# Reading a minibinder interface on an Ig-like domain

The target is an Ig-like domain-containing protein: MRKLSVCIPGHPDMTCHASVGETVVLPCVSTSSEELNISHSKLYWQKEDDVVHFLHEGHDDLKSQDKQYHGRTSLFLHEVKHGNFSLKLSNVQPQDEAVYSCIYSQYGHQTKISKIKLSVSGKNFFLVQREGAGGSISC

The starting design is a 66-residue helical minibinder: QNKKSISKAEFIKKNEKLVKKFLKKANDKSQIEAARFALFDRLTEYIDDFEEANKMADEVIKEYLQ

The site is a face of the target's strands, where Tyr44 and Ile103 lie among charged residues such as Lys42, Asp49 and Lys112. The binder lays helix 2 across this face, with helices 1 and 3 reaching its edges. Every structure and outcome here is a computed prediction, untested by experiment.

## A34L/D41L

In binder helix 2, Ala34 only grazes target Tyr44, Gln46 and Val51, while Asp41 hydrogen-bonds to target Ser101, touches Ile103 and pairs with Lys112. Is A34L/D41L enhancing, neutral or detrimental?

Strongly enhancing, by prediction, and both substitutions are carried forward. The binder shifts, setting Leu34 against target Tyr44, Val51 and Phe54, and Leu41 against target Gln46, Ser101, Ile103 and Ile113. Burying more nonpolar surface probably outweighs the lost polar bonds, though neither leucine can be credited alone.

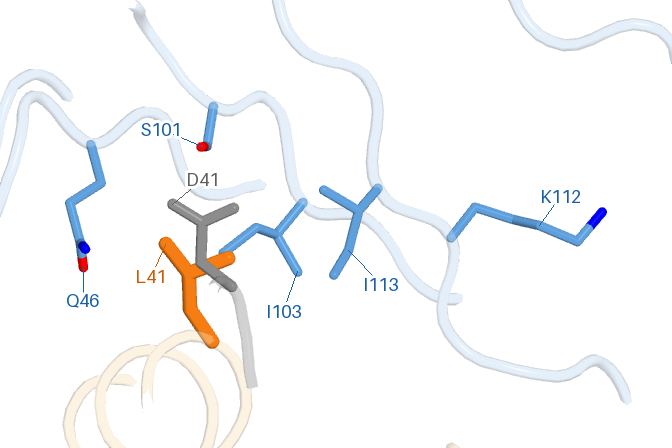
D41L, with the old side chain gray, the new one orange, and target Gln46, Ser101, Ile103, Lys112 and Ile113 blue. These views use one predicted model apiece and draw its polar contacts as dashes; the text counts only contacts that most of the models share.

## F37P

Binder Phe37, midway along helix 2, rests on target Lys42, Tyr44, Phe54, Ile103 and Ser105. Would F37P bind more weakly than the best design so far, or more strongly?

Much more weakly, the prediction says. No reliable bound arrangement emerges. Proline removes the ring and cannot donate a backbone hydrogen bond, so it probably distorts the main binding helix.

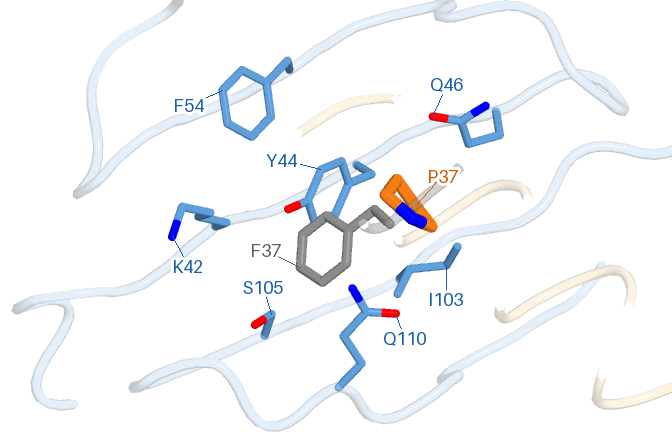
F37P, with target residues including Lys42, Tyr44, Phe54 and Ile103.

## A38P

Next along the binder helix, Ala38 brushes target Tyr44 and Gln46. Following A38P, how does the binder compare?

It is predicted to bind far worse, and cannot be placed with confidence. With so little direct contact to lose, the likely cause is disruption of the helix.

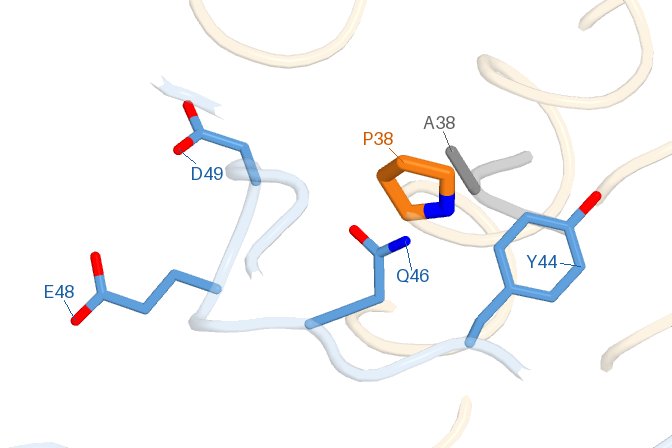
A38P, with target Tyr44, Gln46, Glu48 and Asp49.

## F50E

Phe50, in binder helix 3, leans on target Ile113. What does F50E do to affinity?

It lowers the predicted affinity. The glutamate only skims target Gln110, Thr111 and Lys112, and binder Phe40 also loses its hold on Ile113. New contacts elsewhere with target Gln110 apparently cannot make up for uncovering that nonpolar side chain.

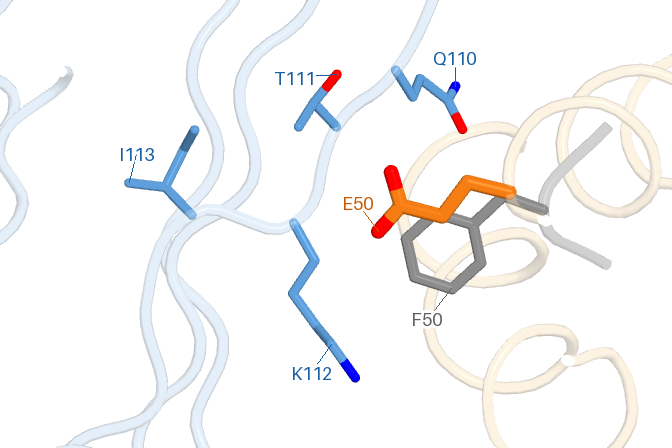
F50E, with target Gln110, Thr111, Lys112 and Ile113.

## S30E

Binder Ser30, near the start of helix 2, sits against target His56 and hydrogen-bonds to Asp61. Is S30E deleterious?

Yes, severely so in the model. Glutamate still touches both residues, but the hydrogen bond goes, and binder Gln31 loses its contacts with target Asp61 and Lys63. A longer, negative side chain beside an aspartate probably brings both crowding and repulsion.

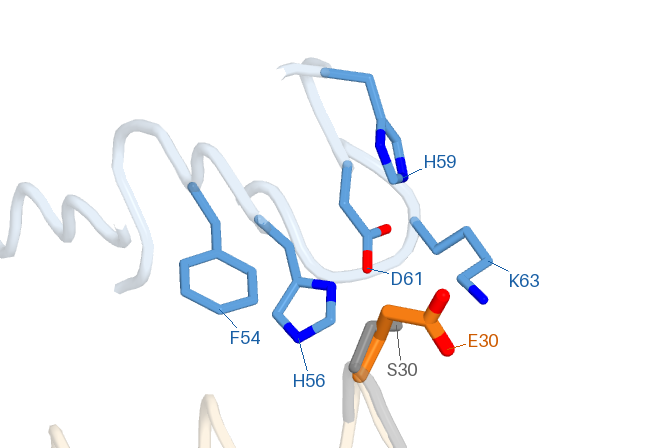
S30E, with target residues including His56, Asp61 and Lys63.

## K21M/S30M

Lys21, in binder helix 1, bonds to the backbone of target Asp49 and forms a salt bridge with Asp50; binder Ser30 meets target His56 and Asp61. How should we classify K21M/S30M: enhancing, neutral or detrimental?

Highly detrimental, as computed, with no dependable placement on the target. Methionine can replace neither the lysine's charge nor the serine's hydroxyl, so either substitution could be responsible.

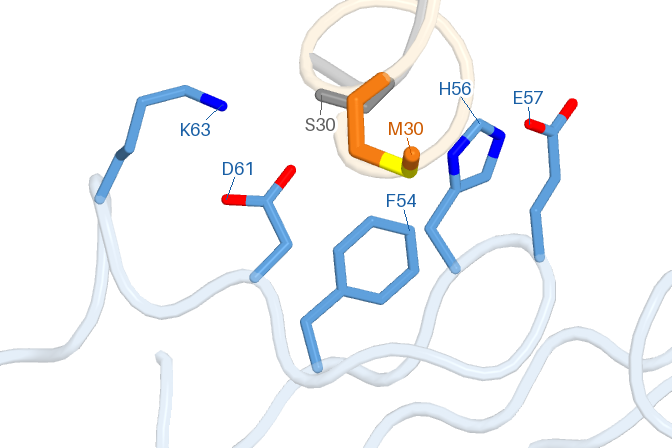
S30M, laid onto the earlier design's pose, with target residues including His56, Asp61 and Lys63.

## F37V

Binder Phe37 spreads its ring over target Lys42, Tyr44, Phe54, Ile103 and Ser105. Would F37V make binding weaker or stronger?

Stronger, according to the model, and this becomes the best design so far. Valine keeps contact with target Tyr44 and Ile103. Binder Ser30 gains a hydrogen bond to target His56, and binder Glu33 a salt bridge with target Lys42, although binder Arg36 now brings a like charge near that lysine. A smaller side chain that, unlike proline, preserves backbone hydrogen bonding may let the helix settle more closely.

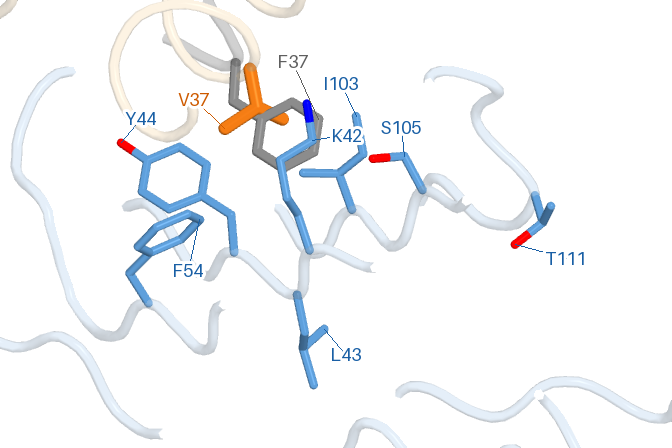
F37V, with target residues including Lys42, Tyr44, Phe54 and Ile103.

## K29Q

Lys29, in binder helix 2, makes only glancing contact with target His56. After K29Q, how does binding compare with the best design so far?

Predicted binding is comparable, and Lys29 stays. Glutamine finds no lasting partner on the target, suggesting that this position contributes little.

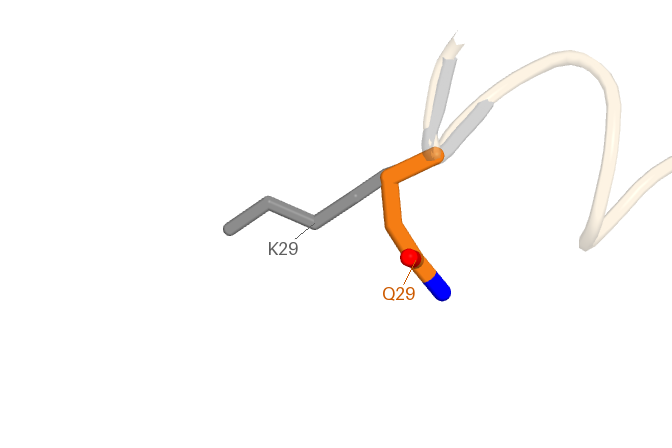
K29Q, with no target residue close enough to be drawn.

## R42Y

Arg42, in binder helix 2, forms a salt bridge with target Asp49. What happens to affinity with R42Y?

The computed affinity falls sharply, and no convincing complex appears. A bulky, neutral tyrosine presumably cannot stand in for a positive charge at this acidic edge.

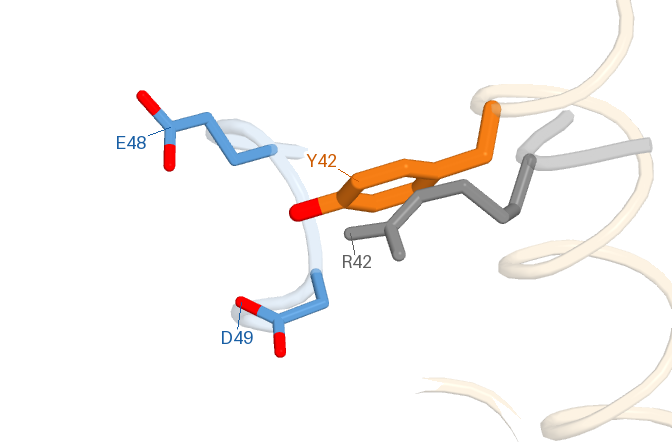
R42Y, with target Glu48 and Asp49.

## D28W/Q31S

Asp28, in a binder loop, pairs with target Lys63. Binder Gln31, in helix 2, lies against that lysine and hydrogen-bonds to target Asp61 and Ser64. Does D28W/Q31S harm binding?

Yes, the predicted harm is large, and the binder's position becomes uncertain. Tryptophan removes the charge, and serine may be too short to reach glutamine's partners, but their effects cannot be separated.

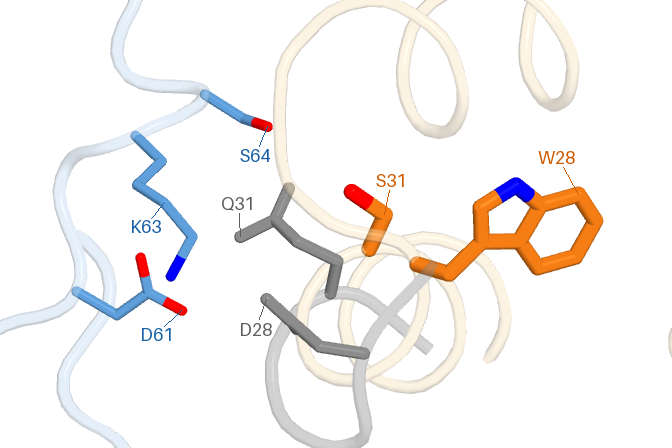
D28W/Q31S, laid onto the earlier design's pose, with target Asp61, Lys63 and Ser64.

## N54T

Asn54, in binder helix 3, scarcely reaches target Gly108. Is N54T enhancing, neutral or detrimental?

Neutral, by prediction, and it is not kept. Threonine makes a hydrogen bond to target Gln110, but such a bond at the rim may do little more than replace one with water.

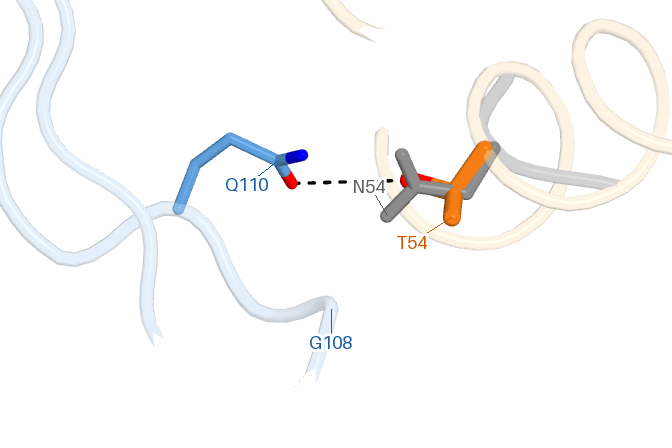
N54T, with target Gly108 and Gln110.

## L34Y

Binder Leu34 nestles against target Tyr44, Val51 and Phe54. Would the L34Y design bind more weakly or more strongly?

Probably neither: modelled binding is roughly equal, and leucine stays. Tyrosine keeps those partners and adds target Gln46 and Ser64, with a backbone hydrogen bond to Gln46. The binder shifts, however, and its Lys21 trades target Asp50 for salt bridges with Glu48 and Asp49, while binder Leu18 leaves Asp49. Gains and losses seem to cancel.

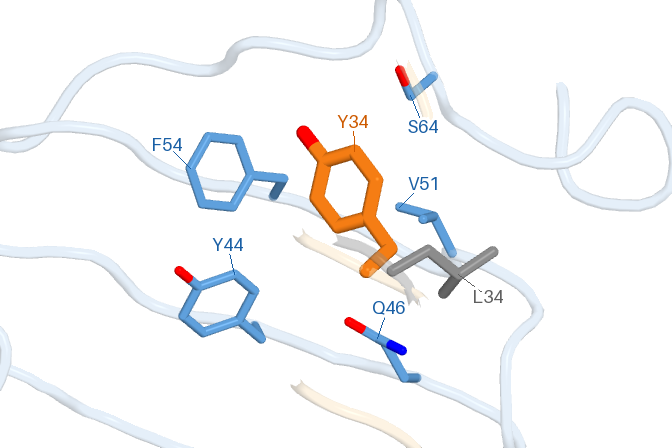
L34Y, with the old binder laid onto the new pose, beside target Tyr44, Gln46, Val51, Phe54 and Ser64.

## F22Q/L41W

Phe22, in binder helix 1, touches target Val51, and binder Leu41 fits against target Tyr44, Gln46, Ile103 and Ile113. Following F22Q/L41W, how does the binder fare?

It is expected to bind far worse, with no trustworthy bound structure. Tryptophan may overfill the leucine's space, and glutamine may be a poor partner for valine; either could account for the loss.

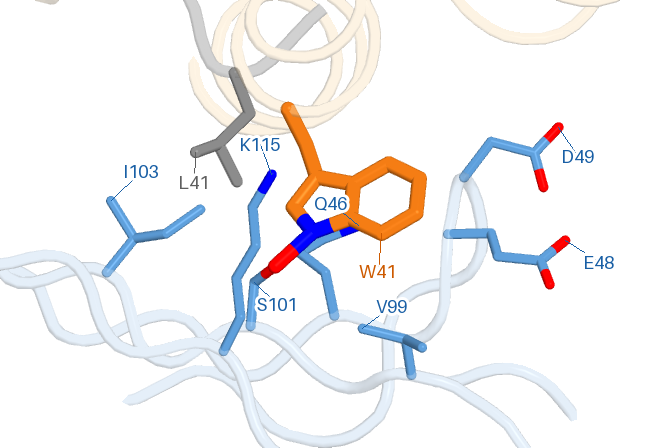
L41W, with target residues including Gln46, Ser101 and Ile103.

## L34I/F40L

In binder helix 2, Leu34 covers target Tyr44, Val51 and Phe54, while Phe40 spans target Ile103 and Ile113. What does L34I/F40L do to affinity?

It lowers it in the model. Ile34 no longer reaches target Val51, Leu40 misses target Ile113, and binder Ser30 and Gln31 lose hydrogen bonds to target His56 and Asp61, respectively. Shape and reach appear to matter even among nonpolar residues, though neither substitution is tested alone.

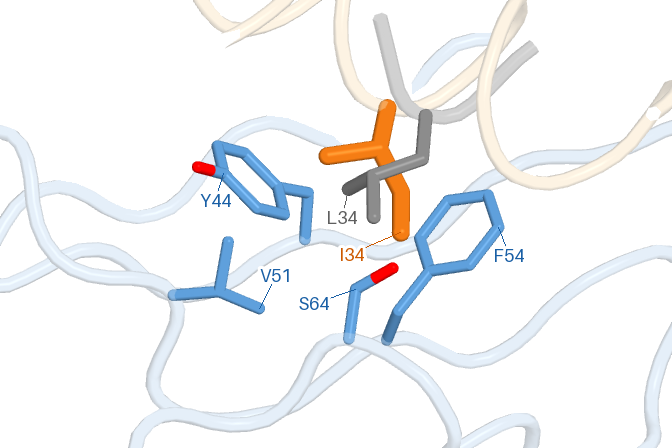
L34I, with target Tyr44, Val51, Phe54 and Ser64.

## S30I/L41M

Binder Ser30 hydrogen-bonds to target His56 and Asp61, and binder Leu41 contacts target Tyr44, Gln46, Ile103 and Ile113. Is S30I/L41M deleterious?

Yes, predicted binding is far weaker, and no clear docking results. As in the other designs that replace Ser30, losing a small hydrogen-bonding side chain is a plausible cause, but the flexible methionine may also contribute.

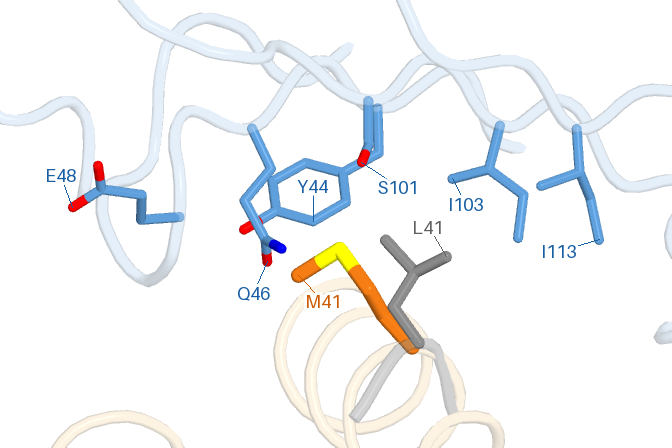
L41M, laid onto the earlier design's pose, with target residues including Tyr44, Gln46, Ile103 and Ile113.

## L18M/R42M

Leu18, in binder helix 1, rests against target Asp49, the salt-bridge partner of binder Arg42. Is the effect of L18M/R42M enhancing, neutral or detrimental?

Very detrimental, as modelled, leaving no credible binding geometry. Losing the arginine's charge would fit the result for R42Y, although a cost from L18M cannot be excluded.

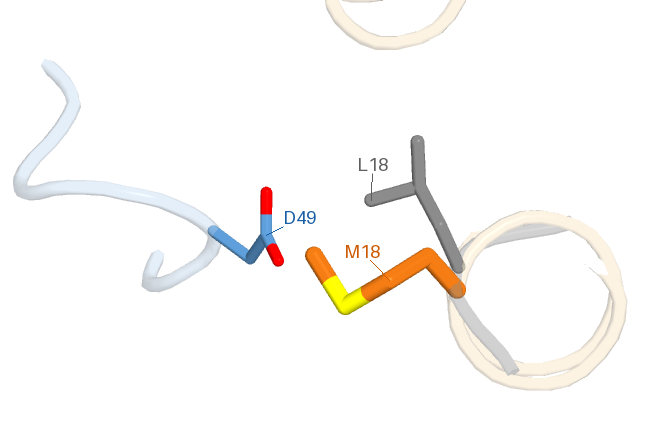
L18M, laid onto the earlier design's pose, with target Asp49.

## What this target wants from a binder

The best design overall carries A34L/F37V/D41L. It is predicted to bind far better than the starting design, with a confidently modelled interface.

Its sequence is: QNKKSISKAEFIKKNEKLVKKFLKKANDKSQIELARVALFLRLTEYIDDFEEANKMADEVIKEYLQ

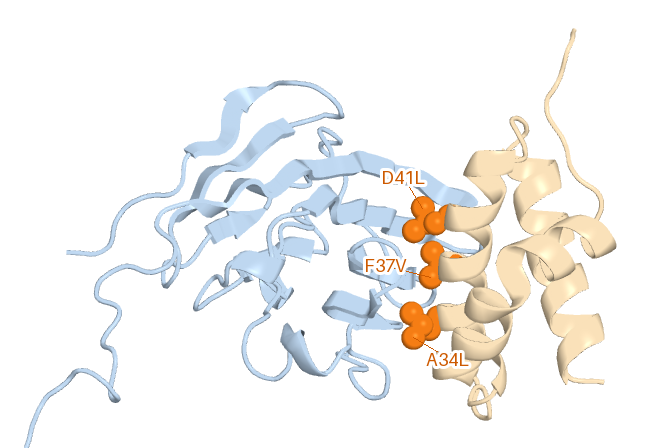
The whole final complex, with the target pale blue, the binder pale orange, and side chains that differ from the start as orange spheres.

The predictions favor an unbroken helix 2 with a nonpolar face. Leucines at binder positions 34 and 41 and a compact valine at 37 cover the patch formed by target Tyr44, Val51, Phe54, Ile103 and Ile113, with tyrosine also tolerated at 34. Binder Phe40 and Phe50 supply rings that reach target Ile113.

Around that core, they favor matched polar partners: binder Ser30 and Gln31 for target His56, Asp61 and Ser64; acidic residues at 28 and 33 for target Lys63 and Lys42; and basic residues at 21 and 42 for target Asp50 and Asp49. Binder positions 29 and 54 accept the polar alternatives tried.

They argue against proline within helix 2, an acidic residue at 50, a larger side chain at 30 and loss of the charge at 42. On the less certain evidence of paired substitutions, they also discourage tryptophan or methionine at 41 and a smaller side chain at 40.